Interviewer: What stands out at this site on the bacterial HD/PDEase domain-containing protein?

Designer: A cysteine on a helix, with leucines nearby and charged residues farther out.

Interviewer: Here is the target: MNIPDYNTCYQLLDRYEVPEHIIDHSCQVALISLYLGECLQSVKIYFEPQLLLSAALLHDIAKMESVKNGRDHAALGAEWLVREGFPEVAEIVLNHVILETDLAGPIVAKEIVYYADKRVRHTEIVSVDERLQDLRQRYGVCSVSMGRLVELENLTLAVEKKLFAPLQITPDDILKNSIKKNLLTYMKQTNI

And the starting antibody Fv, numbered sequentially along each chain: VH: EVQLVESGGDLVKPGGSLKLSCAASRFEVILAWLSWVRQTPDKRLEWVATIIALINQIYYPDSVKGRFTISRDNAKNTLYLQMSSLRSEDTAMYYCARIYLNRGAYWGQGTSVTVSS VL: DVVMTQTPLSLPVSLGDQASISCRSSQSVVDSNGNSVLHWYLQKPGQSPKVLMYKASKRASGVSDRFSGSGSGTDFTLKISRVEAEDLGVYFCSQGLQVSMTFGAGTKLELK

Modelled complex:
């Protein structure tokens, strides 16, 4: 598995000229992804922290280019990351907008990053409901768009239930400052 | 627009201690690459500490290592520089700065530290 | 540490003059993307430094096109095509390639 470190992620974001507001959003998604990885590790469900970190930092790498050319930014970003030599990260990035997953199967990294992205509005940590309400206001202008948003909501709530089922915390605990205390523990453990 | 406001600068005697604060607004310190940079009386700029909070990485130059400690309080959204064993050569204006990729640094207003008998 | 050498240290000018400031690094400041991670800061009297140029030649937001930067690798130049009163102050070059960022000694741009 070839996973970029923080400095490589930083250089990729710079290479592709990702603007500051998208990087700030992606850092918040990374914080939530790492927090969930730590919580899951405490119940013996392990993910490589660099995988969650890099996928979250890079998930919107193609966002500005997709605005210019009309392409799906998840697909374009995944394409760029395969080209850069990071196919495992690319798979997670590909799934961060439209998630293809087995809800009945074990928890997988793309579910964590997908969910974390649905807990961040710009740079603010929000509930799934608040995030989806924001998306409905921005994009729910026709019956086709509303149908897709209902499907997104149902999937996201199902993923939420799946991720939190083994945990002793609730989705509301992510809204509180407790998330910031735990991040240091997880990163230390993976450096051993 | 990012705002950084330093405070806690004072006159101290050699060997003394001082804790500087940097209050951040419009961004979260846990998500940022933050540094302390000082400007000595001859107007030279010297880097003194960096924290990349998301990955828990902290860096110091040899000139302050073991004497200075960078830290943060995420609930207060504040960066700190704890200085101990202060020397006359630590006399400077201390700035906190946000480093943003390879696009330079965005600086606060500074707080003045004087180390004198 | 990467040593940054600025020349001149003092640059007296008249308003309307062209000004040129040189910065040399002791080793290459080129990153893995091929960019020279060389920044210019302007510190006006009584103010903190503010980024003027980044990546050697890119102007920060709101910076006049009278400023241009050039060079790569180890040798860099900042030019002001027509000096105005608001340009007076101390100019610093800096490398941001390493976490141990370093600065030139500064060039004071002042009226004759």

What kind of evidence do we have?

Designer: Every structure and outcome is computed, and none has been checked by experiment. Each design is compared with the parent, the best one so far.

Interviewer: What does heavy-chain I52V/N102Y do?

Designer: It scores below the parent. Valine still touches target Y6, and tyrosine rests against target D14, which asparagine only grazed. However, heavy-chain L54 leaves target L31, and hydrogen bonds to target E20 and Q11 disappear, which may outweigh the added packing.

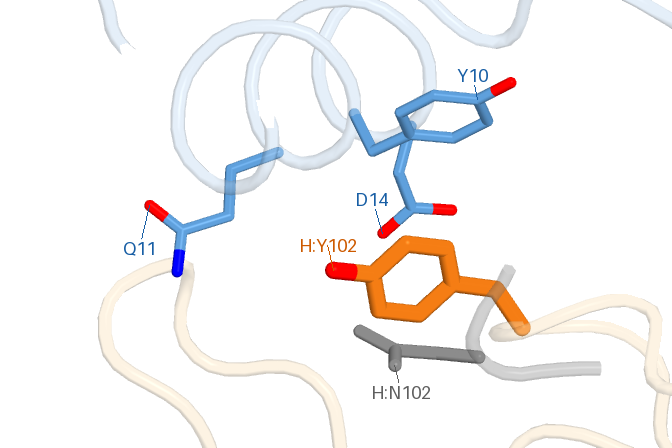
Heavy-chain N102Y beside target Y10, Q11 and D14, with the old side chain gray, the new one orange and the target blue. These views use one predicted model apiece and draw its polar contacts as dashes; a bond that most other predictions lack is treated as absent in the text.

Interviewer: And heavy-chain L31I/L101P?

Designer: That pair outperforms in silico and becomes the parent. Isoleucine keeps leucine's contacts with target C27, Q28 and L31, while proline holds target Y10 but releases I23. Hydrogen bonds form from heavy-chain N74 to the target K180 backbone and from light-chain N35 to target D14, though one to the E20 backbone goes. Proline may stiffen CDR-H3, but neither swap can be credited alone.

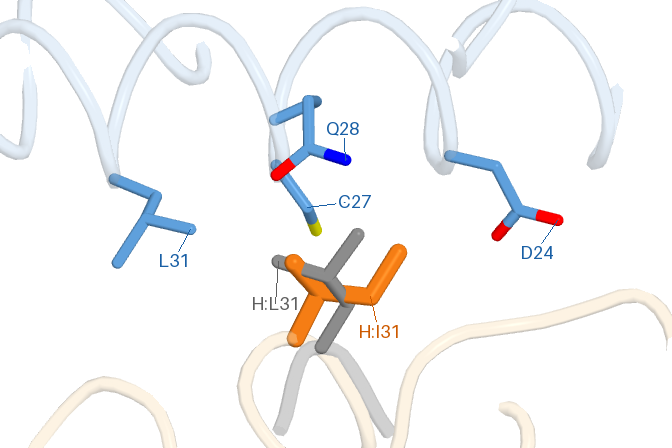
Heavy-chain L31I with target D24, C27, Q28 and L31.

Interviewer: How about heavy-chain L54N with light-chain K58R?

Designer: It scores far below the parent. Leucine lay against target A30, L31 and L53; asparagine abandons that patch, and the antibody shifts. Arginine gains a salt bridge to target E17, but that apparently cannot offset losing the nonpolar packing.

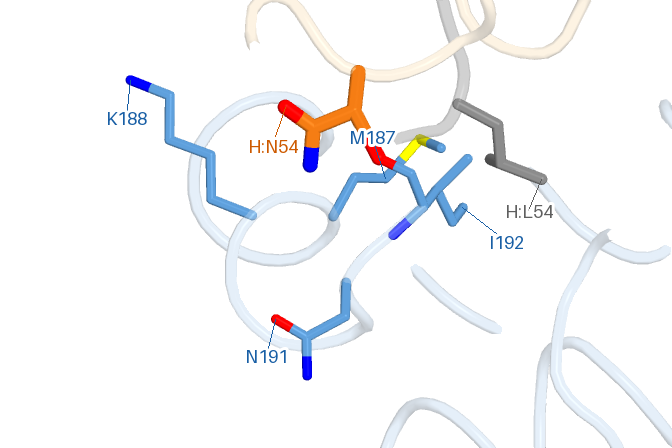
Heavy-chain L54N near target M187, K188, N191 and I192, with the old binder laid onto the new pose.

Interviewer: What happens with heavy-chain I30T/L54M?

Designer: This is computed to be unfavorable. Methionine preserves leucine's contacts and adds target C27. The smaller, more polar threonine keeps target K180 but loses L31 and L183, a plausible source of the cost.

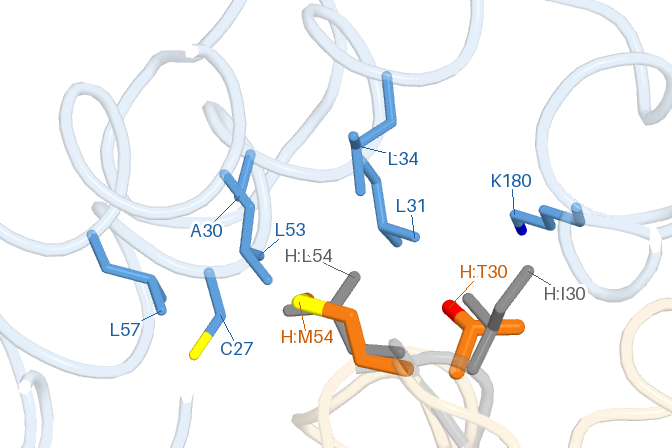
Heavy-chain I30T/L54M with target C27, A30, L31, L34, L53, L57 and K180.

Interviewer: And heavy-chain L54V with light-chain K58H?

Designer: The design underperforms in silico. Valine only brushes the patch leucine covered, and heavy-chain N74 loses its hydrogen bond. Light-chain 58 makes no lasting contact as lysine or histidine, so I suspect valine's shorter reach.

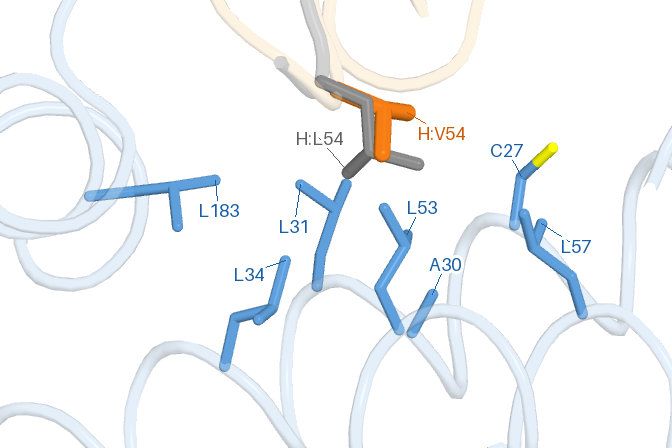
Heavy-chain L54V among target C27, A30, L31, L34, L53, L57 and L183.

Interviewer: Where does heavy-chain I30W/I52Q land?

Designer: About level with the parent, which stays. Tryptophan keeps target L31 and K180, trades L183 for I179, and hydrogen-bonds to target Q28. Glutamine meets target Y6 as isoleucine did. Both positions seem to allow some variety.

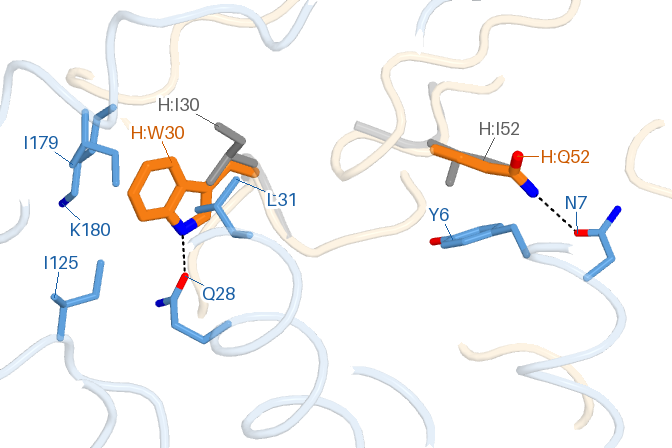
Heavy-chain I30W/I52Q with target Y6, N7, Q28, L31, I125, I179 and K180.

Interviewer: What about heavy-chain I31W with light-chain D31Y?

Designer: That is predicted to be very harmful. Tryptophan reaches target A30 and L53, but the antibody moves, and heavy-chain W33 and I52 come off target Y6. The ring may be too bulky here. Tyrosine, meanwhile, hardly reaches target Q11, which aspartate lay against.

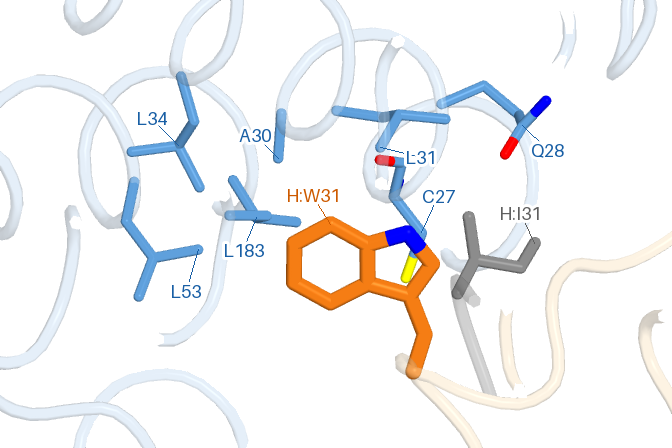
Heavy-chain I31W among target C27, Q28, A30, L31, L34, L53 and L183.

Interviewer: How does heavy-chain I30E/I55P fare?

Designer: It scores below the parent. Glutamate forms a salt bridge with target K180, but proline gives up isoleucine's contacts with target Y6 and M187, and the pose changes. Proline may also distort CDR-H2.

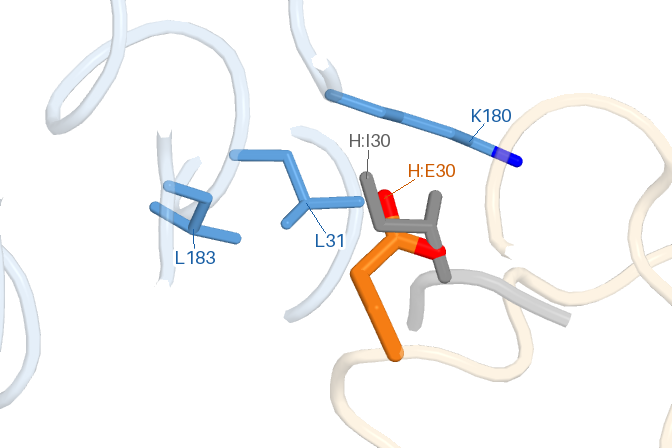
Heavy-chain I30E with target L31, K180 and L183.

Interviewer: And heavy-chain E28D with light-chain D31N?

Designer: These are predicted to be helpful together, and both carry forward into the new parent. The shorter aspartate retains the hydrogen bond to target Q28 and the salt bridge to K180. Asparagine removes a negative charge near target D14 and adds a hydrogen bond to target Q11. Relieved repulsion is a likely explanation, although the swaps are not tested separately.

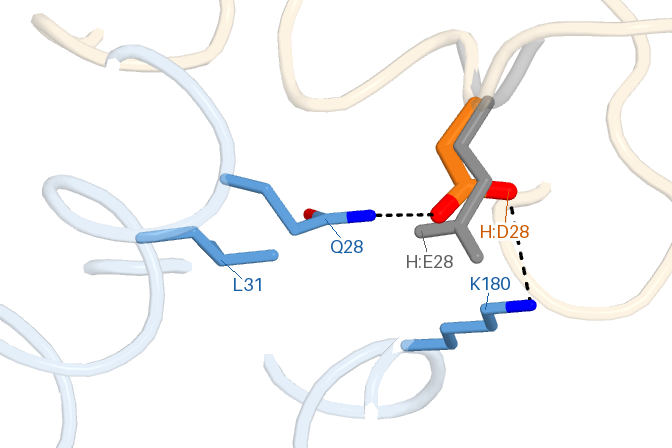
Heavy-chain E28D with target Q28, L31 and K180.

Interviewer: What comes of heavy-chain W33D/N102G?

Designer: An unfavorable result is computed. Tryptophan's ring lay against target Y6, which aspartate scarcely reaches, and glycine loses asparagine's contact with target D14. Light-chain N31 also leaves target Q11. Both swaps remove contact surface, so either could be responsible.

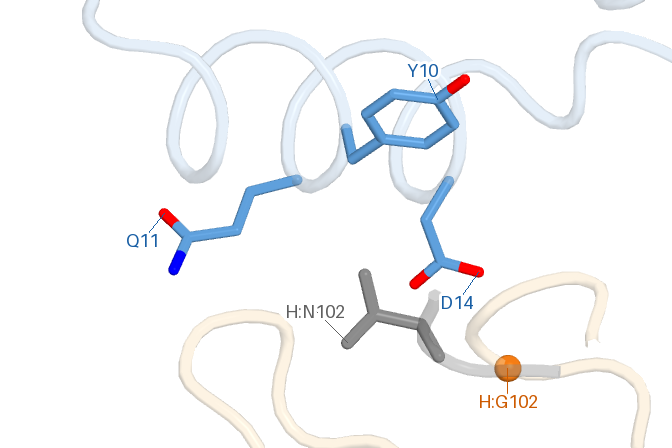
Heavy-chain N102G near target Y10, Q11 and D14.

Interviewer: And heavy-chain Y100I/N102G?

Designer: It underperforms badly in silico. Tyrosine covered target E20 and D24 and hydrogen-bonded to D24; isoleucine, lacking a hydroxyl, keeps only the E20 contact. Heavy-chain Y106 loses E20, and glycine again offers D14 little. The steeper fall than with W33D/N102G hints that Y100 matters considerably.

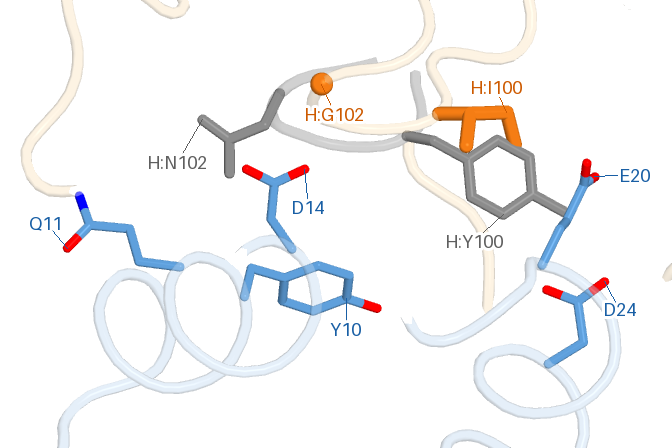
Heavy-chain Y100I/N102G with target Y10, Q11, D14, E20 and D24.

Interviewer: What does heavy-chain D28Q/R103V give?

Designer: A design that scores below the parent. Glutamine still hydrogen-bonds to target Q28 but cannot form a salt bridge with K180. Valine touches target E20, giving up arginine's salt bridge to D14 and hydrogen bond to the V18 backbone. The antibody shifts, and new polar contacts from the light chain apparently fail to compensate.

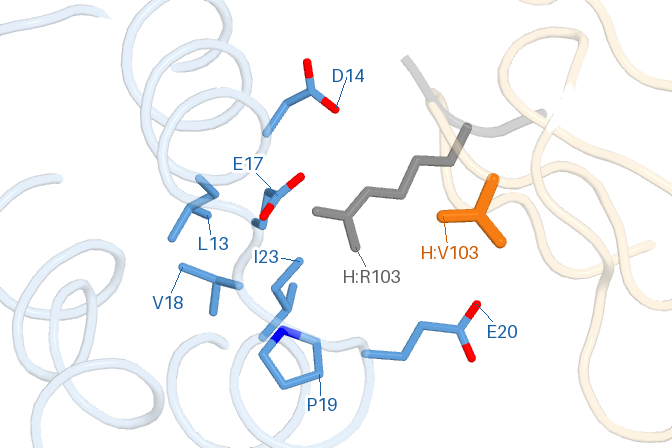
Heavy-chain R103V with target L13, D14, E17, V18, P19, E20 and I23.

Interviewer: How about heavy-chain N56D/P101L?

Designer: That is computed to be strongly unfavorable. Asparagine hydrogen-bonded to the target M187 backbone and lay against M187 and Q189. Aspartate, whose side chain cannot donate that bond, touches target L184 instead, and heavy-chain Y59 loses target I192. The restored leucine meets target Y10 as proline did, so the contacts point more toward N56D.

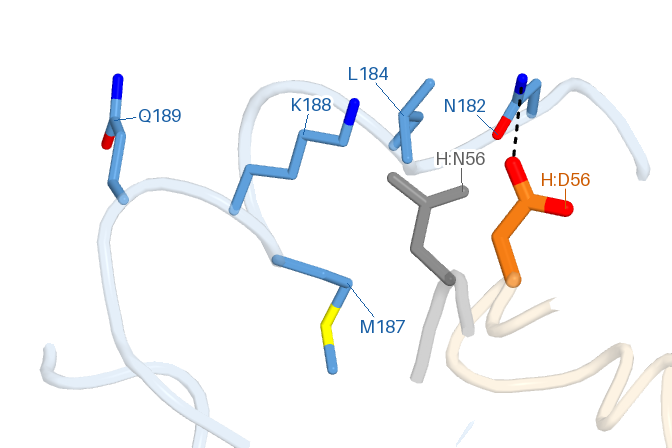
Heavy-chain N56D near target N182, L184, M187, K188 and Q189.

Interviewer: And heavy-chain D28Q/I31L?

Designer: The combination is predicted to be harmful. Glutamine touches target L31 but loses aspartate's bonds to target Q28 and K180. Leucine trades target Q28 for A30, while heavy-chain L54 and W33 slip from target L31 and Y6, respectively. Either swap might disturb that packing.

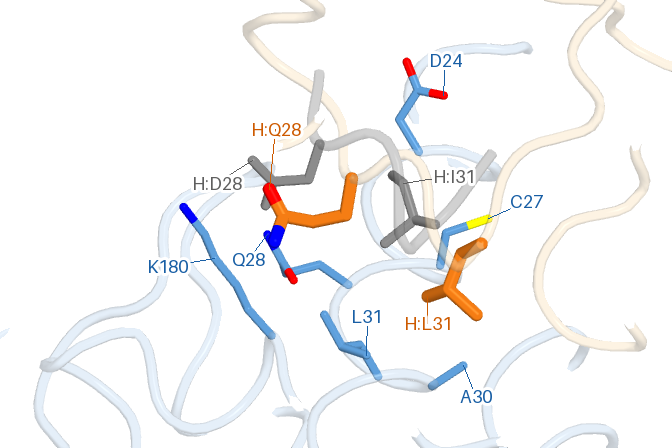
Heavy-chain D28Q/I31L with target D24, C27, Q28, A30, L31 and K180.

Interviewer: Which design is best overall?

Designer: The one with heavy-chain E28D/L31I/L101P and light-chain D31N. It scores above the start, and its interface is modelled with confidence: VH: EVQLVESGGDLVKPGGSLKLSCAASRFDVIIAWLSWVRQTPDKRLEWVATIIALINQIYYPDSVKGRFTISRDNAKNTLYLQMSSLRSEDTAMYYCARIYPNRGAYWGQGTSVTVSS VL: DVVMTQTPLSLPVSLGDQASISCRSSQSVVNSNGNSVLHWYLQKPGQSPKVLMYKASKRASGVSDRFSGSGSGTDFTLKISRVEAEDLGVYFCSQGLQVSMTFGAGTKLELK

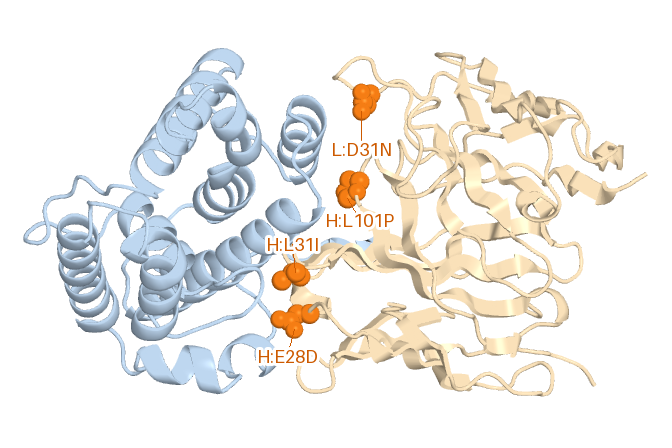
The final complex, with the target pale blue, the binder pale orange and side chains that differ from the start as orange spheres.

Interviewer: So what does this target want from a binder?

Designer: The predictions favor medium-sized nonpolar side chains on the patch around target C27, L31 and L53, with isoleucine at heavy-chain 31 and leucine at 54. Heavy-chain W33 and I55 cover target Y6, and N56 donates a hydrogen bond to the target M187 backbone.

Around that core, they favor complementary polar groups: heavy-chain D28 facing target K180, and heavy-chain R98, Y100, R103 and Y106 meeting the acidic target residues D14, E20 and D24. Heavy-chain P101 sits against target Y10, and neutral light-chain N31 suits target Q11.

They disfavor designs with a short or polar residue at heavy-chain 54, tryptophan at 31, proline at 55, aspartate at 33 or 56, glycine at 102, or lost salt bridges. Since every swap comes paired with another, each single-position preference remains an inference.